The target is an alkyl hydroperoxide reductase/thiol-specific antioxidant/Mal allergen family protein from Deinococcus.

Target sequence: MLSTLVALTALQVAPPLRVRDDAGRARLVKPTTRPLLLSFWATWCPPCREELPRLAEAARGGRVQVLAVNYGESPAQVRAYLKRAGLGALPVAFAGPAELNAWPLPGLPASALVDTRGALKAVQYGPLGAAQLKRWLDALPR

Starting binder sequence: SRVTKKQMPEMPQEAARLLRKGVRAHNKAIATGSEEDWREFERVHREHDKRFREFMKARKKFKAQEAAAAQ

Here is the predicted structure of the unmutated complex.
């Protein structure tokens, strides 16, 4: 049964991801000493909103760097929403279609896991449930 | 059929286009507050959601076939 060559597709280098801070300043997102968990979301997306607390918990857990990339909304609107939701500490950045040219999004939510070498380890289109997130985190090297 | 000659389902251009259109419609509805703009956002969002669900289903099927071929 075990065929190491059936890893199906070659692991891909994650495409470049440019985001903007609250002031509109651009920066390139890079992994650091920890894997990067990206979540693409918007306030009008109910399944996105439902998973944000789990992302905040993952950020506190220290296994991954988390970045919740808001799709196309103003920072003021997003920050007001996060405050009302008790999620003011969630790491957030902003991007629209122009910034996400290399990260095609057919819809929201979408999530990606990028390892410390910049390899795209996993992508989920649609909700990322607690069980799937746990499997992603458990598969990370120590 | 076998997965060995298959490729990942292409990103559905229509779903991506409808996502971009939906974001613009939402931002406009926020800015104007009008019932008409909110109805337009809801219409675009429903159409997008349909296309996105179709893509997710096709992708899940492709990945299941890939996994079966690895057995």
């Amino acid at each position: 049964m075990l065929s190491t060559l059936v890893a199906l597709t070659a692991l891909q280098v994650a495409p470049p991801l440019r985001v903007r801070d609250d002031a509109g300043r651009a920066r390139l997102v890079k992994p650091t000493t920890r894997p990067l968990l990206l979540s693409f979301w918007a306030t009008w997306c109910p399944p996105c909103r439902e998973e944000l607390p789990r992302l905040a918990e993952a950020a506190r857990g220290g296994r991954v760097q988390v970045l919740a990339v808001n799709y196309g909304e103003s920072p003021a609107q997003v920050r007001a929403y996060l405050k009302r939701a008790g999620l003011g500490a969630l790491p957030v950045a902003f991007a629209g279609p122009a910034e996400l040219n290399a990260w095609p999004l057919p819809g929201l939510p979408a999530s990606a896991l990028v390892d410390t070498r910049g390899a795209l380890k996993a992508v989920q289109y649609g909700p990322l449930g607690a069980a799937q997130l746990k499997r992603w985190l458990d598969a990370l090297p120590r | 059929s076998r997965v060995t000659k298959k490729q990942m389902p292409e990103m559905p251009q229509e779903a991506a286009r409808l996502l971009r259109k939906g974001v613009r419609a939402h931002n406009k509805a926020i800015a104007t507050g009008s019932e008409e703009d909110w109805r337009e956002f809801e219409r675009v969002h429903r159409e997008h959601d349909k296309r996105f669900r179709e893509f997710m289903k096709a992708r899940k099927k492709f990945k299941a076939q890939e996994a079966a071929a690895a057995q």

All structures described here were modelled, and the effects on binding were predicted from those models rather than measured.

## Trial 1: M56P

The binder substitution M56P was predicted to destabilize the complex severely. M56, in the binder's second helix, had rested against target Y125, whereas the proline variant could not be placed reliably on the target. Proline lacks the backbone NH that a helix uses for hydrogen bonding, so it probably distorted the helix as well as removing methionine's reach. The starting design remained the parent.

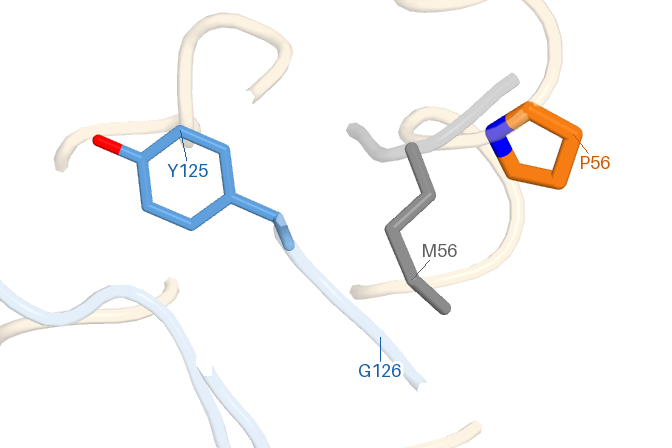
M56P overlaid on the parent's pose near target Y125 and G126, with the old side chain in gray, the new one in orange and target residues in blue. These views use one predicted model apiece and draw its polar contacts as dashes; only those that persist from model to model count as bonds in the text.

## Trial 2: R20K, V23A, R59H

Together, R20K, V23A and R59H ranked better, and the variant became the parent. In the first helix, K20 kept arginine's contact with target P97, while the smaller A23 still touched target Y71 but no longer G72. In the second helix, H59 stayed against target Y125 and gave up arginine's hydrogen bond to the V123 backbone. That bond was evidently dispensable, but these contacts did not explain the gain.

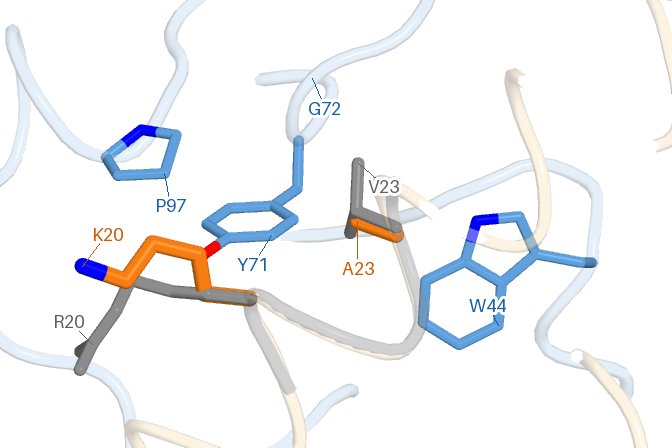
V23A and R20K with target W44, Y71, G72 and P97.

## Trial 3: K5V, M8V, M11Y, F55M

Combining K5V, M8V, M11Y and F55M was predicted to diminish binding sharply, and no dependable binding mode emerged. Binder K5 and M8 had made no consistent contact, but M11 had lain against target P104, P106 and Y125, and F55 against P106 and Y125. Reshaping both side chains over this shared patch may have spoiled the fit, although the two valines, which suit helices poorly, could also have contributed.

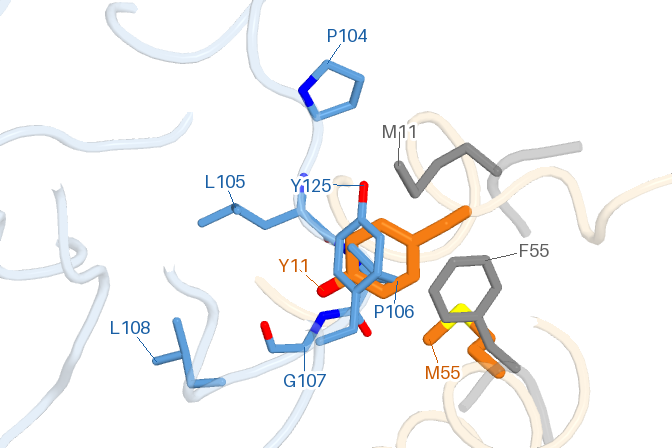
M11Y and F55M overlaid on the parent's pose beside target P104 to L108 and Y125.

## Trial 4: M11I, A16D, H48R

The variant carrying M11I, A16D and H48R ranked far worse. Its position on the target was uncertain, so only the parent's contacts offered clues. Binder A16 had grazed target L105 and P106, nonpolar neighbors for an aspartate, and H48 had hydrogen-bonded to the P106 backbone, which the longer arginine might overshoot. Isoleucine also put a branched side chain where M11 had met target P104, P106 and Y125. Any of these could have been responsible.

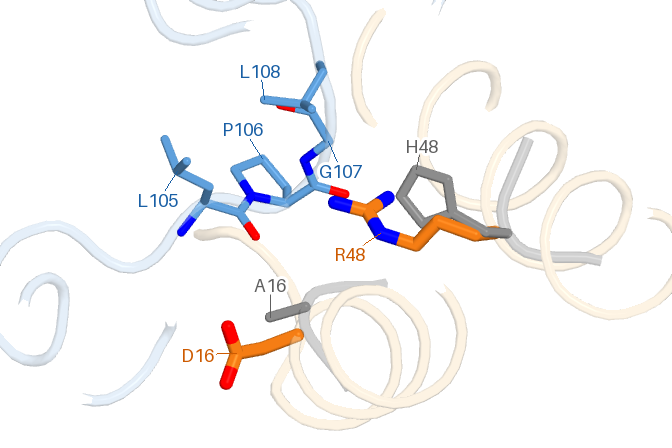
H48R and A16D overlaid on the parent's pose along target L105 to L108.

## Trial 5: H26L

On its own, H26L was predicted to destabilize the complex greatly, leaving no trustworthy docked structure. H26, in the binder's first helix, had leaned against target W44. Leucine is more hydrophobic, but it has neither histidine's flat ring nor its polar nitrogens. The result suggested that this spot beside the tryptophan needed a particular shape or polarity.

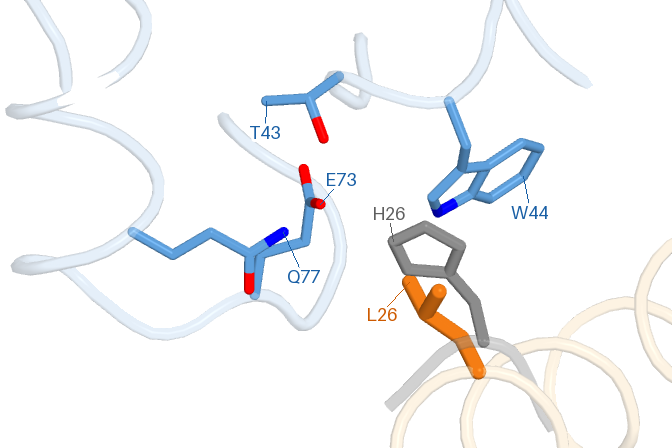
H26L overlaid on the parent's pose among target T43, W44, E73 and Q77.

## Trial 6: A16Y, L19M, F55W, M56I

A16Y, L19M, F55W and M56I together ranked far below the parent, and the modelled binder found no convincing placement. Binder L19 had been nestled among target W44, Y71, L105, G107 and L108, a hydrophobic site that methionine might fill differently. Tyrosine at 16 and tryptophan at 55 both added bulk near target P106, and isoleucine shortened the side chain facing Y125. Crowding was a plausible cause, though no substitution was isolated.

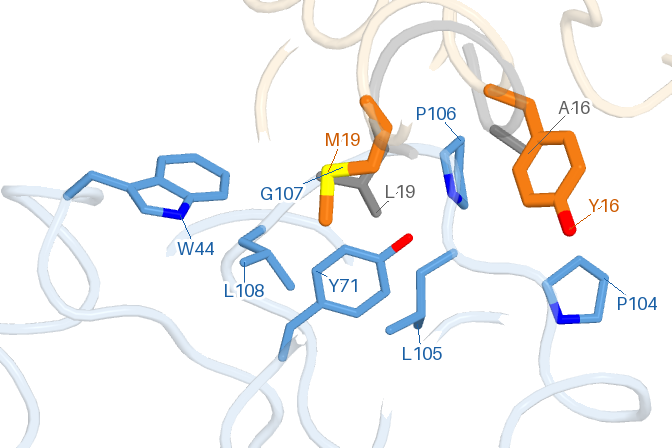
L19M and A16Y with target W44, Y71 and P104 to L108.

## Trial 7: V3W, T4I, K5M, F52H

The set V3W, T4I, K5M and F52H was predicted to diminish binding. Binder F52 had spanned target P106, G107, L108, Y125 and G126, but histidine retained only P106 and G107. The binder also moved on the target, and its M56 lost touch with Y125. Near the binder's N-terminus, W3 brushed target T9, A10 and Q12, M5 reached P104, and I4 stayed out of the interface. These additions apparently could not offset the smaller, more polar ring at 52.

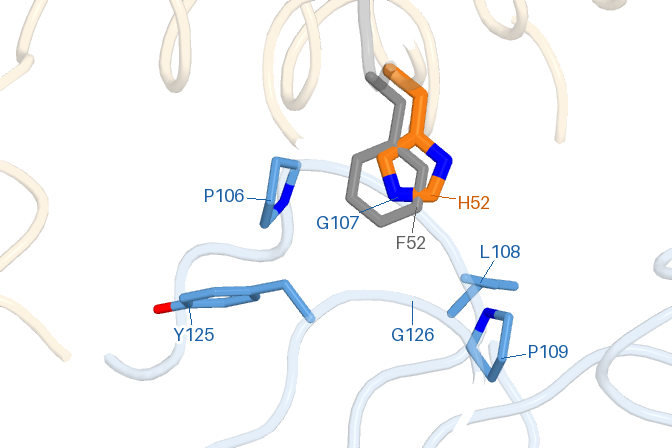
F52H with target P106 to P109, Y125 and G126.

## Trial 8: T4F, A15K, L19I, F52S

With T4F, A15K, L19I and F52S, the design ranked much worse and could not be docked with confidence. Serine removed the broad aromatic surface of binder F52, isoleucine moved the branch point of the well-surrounded L19, and lysine put a long, charged chain where A15 had sat against target P106. Each could have disrupted the fit around that target loop. Binder T4 had lain outside the interface, making it a less likely cause.

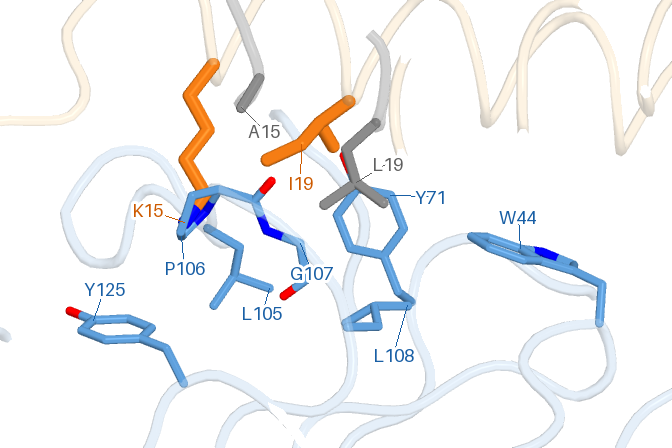
L19I and A15K overlaid on the parent's pose near target W44, Y71, L105 to L108 and Y125.

## Trial 9: M11P, L19V, E66P

M11P, L19V and E66P were predicted to destabilize the complex substantially. Binder P11 lost methionine's contacts with target P104, P106 and Y125, and P66 lost a glancing contact with T9. The shorter V19 kept target Y71, G107 and L108 but not W44 or L105. As the binder settled differently, its H48 met target G107 and moved its hydrogen bond from the backbone of P106 to that of L108. Lost packing and prolines in both helices probably combined to harm the fit.

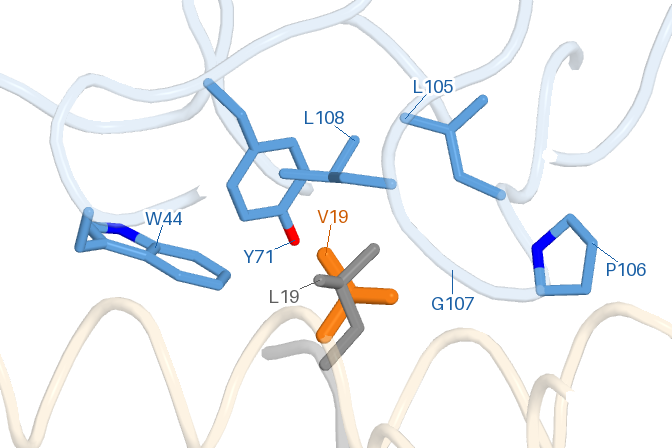
L19V with target W44, Y71 and L105 to L108.

## Trial 10: Q7K, K20W, F52I

Introducing Q7K, K20W and F52I made the design rank far worse, with no reliable arrangement of the two chains. Binder Q7 had made no lasting contact, while K20 had touched target P97, where tryptophan may have been too bulky. Isoleucine kept position 52 hydrophobic but lacked the flat ring that had stretched from target P106 to G126. Like the histidine and serine variants, this one hinted that phenylalanine mattered, without isolating it.

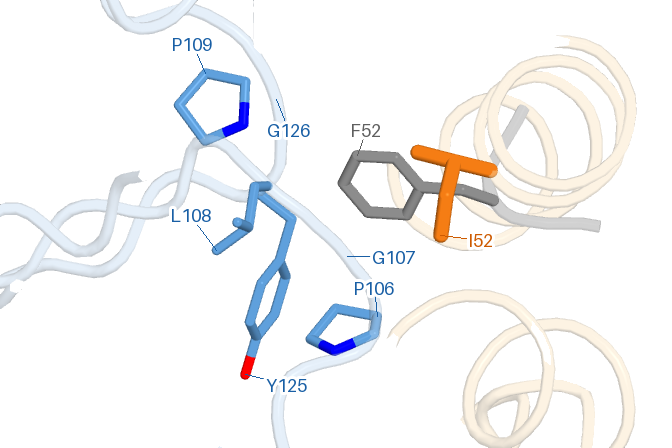
F52I with target P106 to P109, Y125 and G126.

## Trial 11: P12L

The single substitution P12L was predicted to boost binding, and it was carried forward into the new parent. P12, in the binder's first helix, had touched only target P106, whereas leucine also reached P104. Its longer nonpolar side chain suited the exposed rings of these prolines. Restoring a backbone NH may also have steadied the helix.

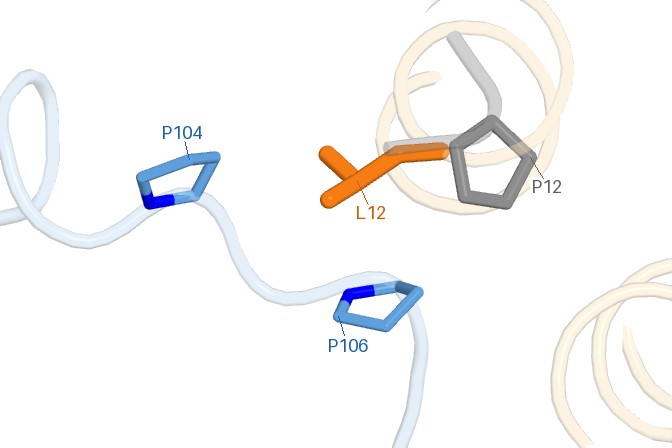
P12L with target P104 and P106.

## Trial 12: H48Q

H48Q left the ranking essentially unchanged, and the parent was kept. Glutamine in the binder's second helix made a hydrogen bond to the target P106 backbone, just as histidine had. Both side chains can present an NH donor at a similar distance from the helix, which probably made them interchangeable here.

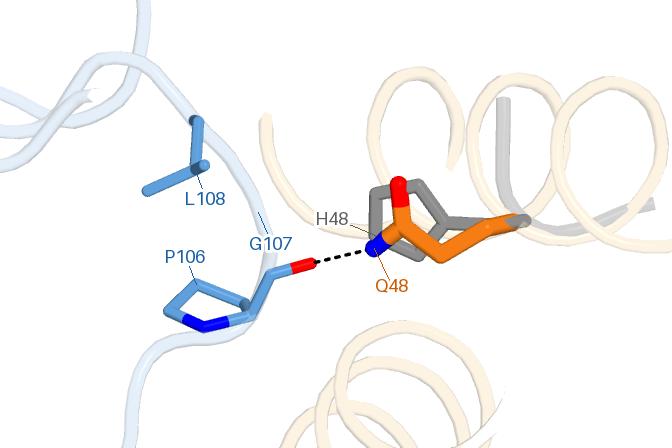
H48Q with target P106, G107 and L108.

## Trial 13: P9D, G22L, I30E, H48Q

The combination of P9D, G22L, I30E and H48Q was predicted to stabilize the complex and became the parent. Binder L22 lay against target W44, which glycine had not reached, and D9 made a new contact with target L2. E30 only skimmed target Q77, as isoleucine had, and Q48 preserved the bond to the P106 backbone. Binder M8, L12 and F55 also gained contact with target V6.

Since H48Q alone had been neutral, the benefit probably involved the other substitutions. Covering more of the tryptophan was one plausible reason, and replacing a glycine and a proline within a helix was another.

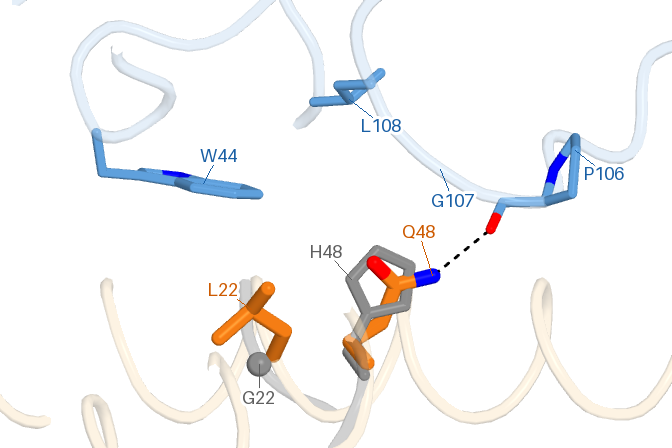
H48Q and G22L with target W44 and P106 to L108.

## Trial 14: E66R

Binding was predicted to hold steady with E66R, which was not adopted. E66, late in the binder's second helix, had no persistent target contact in this parent, and arginine merely grazed target T9. Reversing the charge probably mattered little because the position lay at the fringe of the interface.

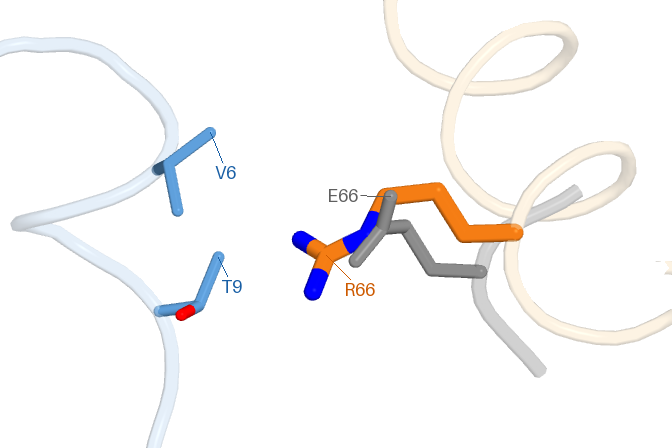
E66R with target V6 and T9.

## Trial 15: F55Y

F55Y ranked about level with the parent, which was retained. Tyrosine preserved the binder's aromatic contact with target P106 and Y125, so the added hydroxyl appeared to be tolerated. Binder positions 8, 12 and 55 all lost contact with target V6, suggesting that this packing contributed little.

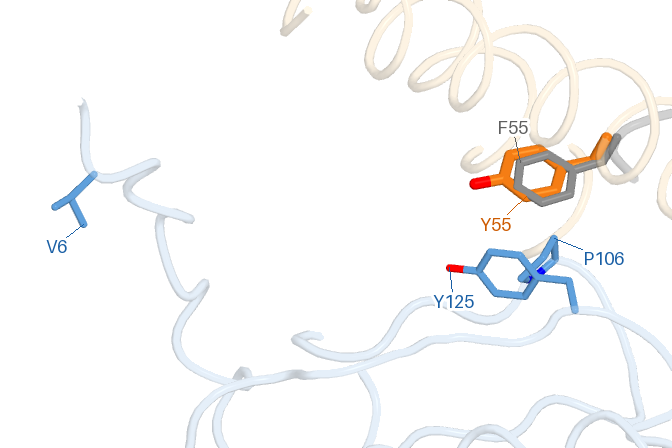
F55Y with target V6, P106 and Y125.

## Trial 16: L19A, L22R, Q48G, F62M

A large drop in binding was predicted for L19A, L22R, Q48G and F62M together. Binder A19 lost target W44 and L108 and only brushed Y71, L105, P106 and G107, while G48 no longer bonded to the P106 backbone. R22 still lay against target W44. M62 lost phenylalanine's faint contacts with target V6 and A7, and binder M8 and F55 also parted from V6. Emptying the site around position 19 and deleting the polar side chain at 48 were the likeliest causes.

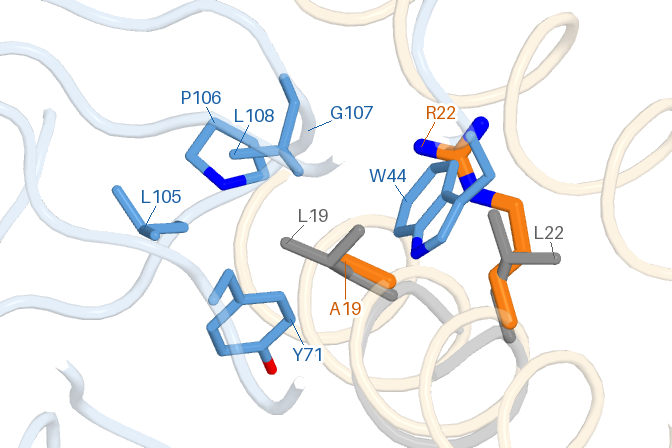
L19A and L22R with target W44, Y71 and L105 to L108.

## Trial 17: M8N

M8N made no appreciable difference to the ranking and was not kept. The shorter, polar asparagine gave up methionine's contact with target V6, and binder F55 lost its V6 contact too. This again suggested that the early part of the target chain offered only optional packing.

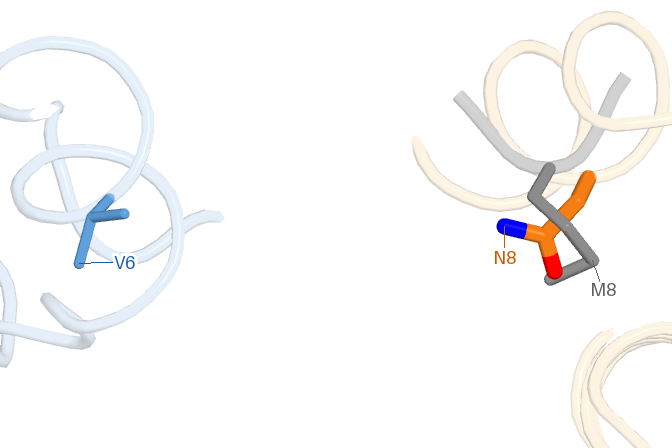
M8N with target V6.

## Trial 18: K5L

K5L was predicted to leave the complex about as stable as before, so the parent stayed. Binder K5 had touched target L2, whereas leucine met target V6, and binder L12 and F55 lost their own V6 contacts. The new hydrophobic side chain seemed to exchange one peripheral contact for another.

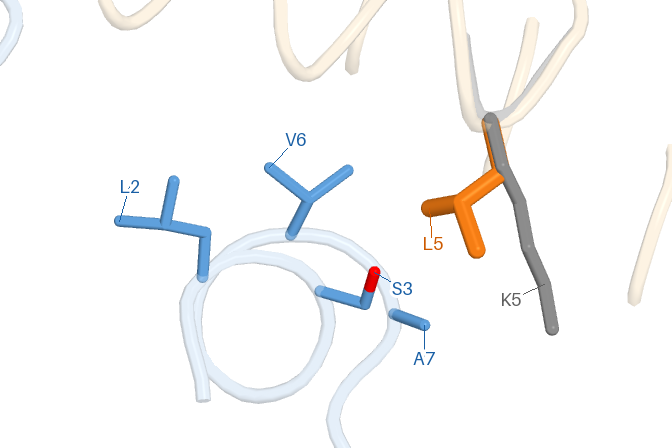
K5L with target L2, S3, V6 and A7.

## Trial 19: F41M, Q48N, F55L, H59R

F41M, Q48N, F55L and H59R jointly ranked far worse. Binder M41 lost phenylalanine's contact with target W44, and L55 kept target V6 and P106 but not Y125. R59 also left Y125, instead hydrogen-bonding to the target V6 backbone, while N48 maintained the bond to P106. Elsewhere, binder A16 gained target P104, but F52 lost L108 and G126. The loss of ring contacts at both W44 and Y125 probably outweighed the additions.

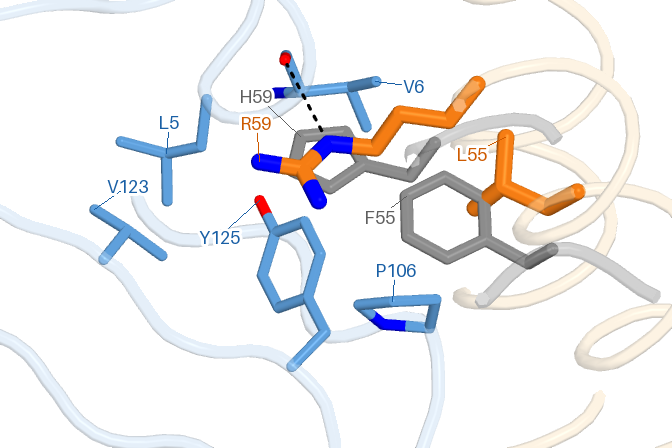
F55L and H59R with target L5, V6, P106, V123 and Y125.

## The best design and what the predictions favor

The best design came from trial 13 and ranked far better than the start, with a confidently modelled interface. It carried P9D, P12L, R20K, G22L, V23A, I30E, H48Q and R59H.

Final binder sequence: SRVTKKQMDEMLQEAARLLKKLARAHNKAEATGSEEDWREFERVHREQDKRFREFMKAHKKFKAQEAAAAQ

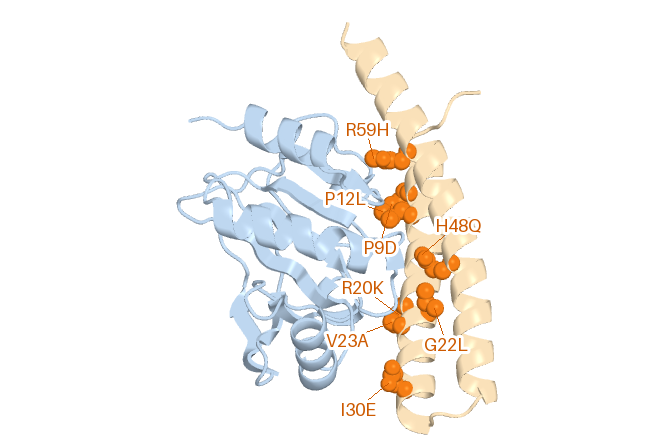
The final complex, with the target in pale blue, the binder in pale orange and side chains that differ from the start as orange spheres.

The predictions favored a binder whose two helices covered target W44 and Y71, the P104 to L108 loop, and Y125. Binder L19 and F52 made the broadest contacts, pointing to leucine at 19 and a large, nonpolar ring at 52. Every variant that altered either ranked worse, though always alongside other substitutions. Target W44 was best served by histidine at binder position 26, in the company of F41 and L22.

Along the target's proline-rich loop, the predictions favored leucine at binder position 12, a small residue at 15, and a hydrogen-bonding histidine or glutamine at 48. Near target Y125, they favored phenylalanine or tyrosine at 55, with M56 and H59 alongside. Binder K20 against target P97, A23 against Y71, and N27 bonded to the G72 backbone completed this surface. Binder positions 5, 8 and 66 each tolerated a very different side chain, and contacts with target V6 appeared expendable.

The clearest things to avoid were proline at binder position 56 and leucine at 26. The combined substitutions also argued against other new helical prolines, smaller side chains at 19 or 52, bulk or charge at 15 and 16, and giving up the rings that met target W44 and Y125.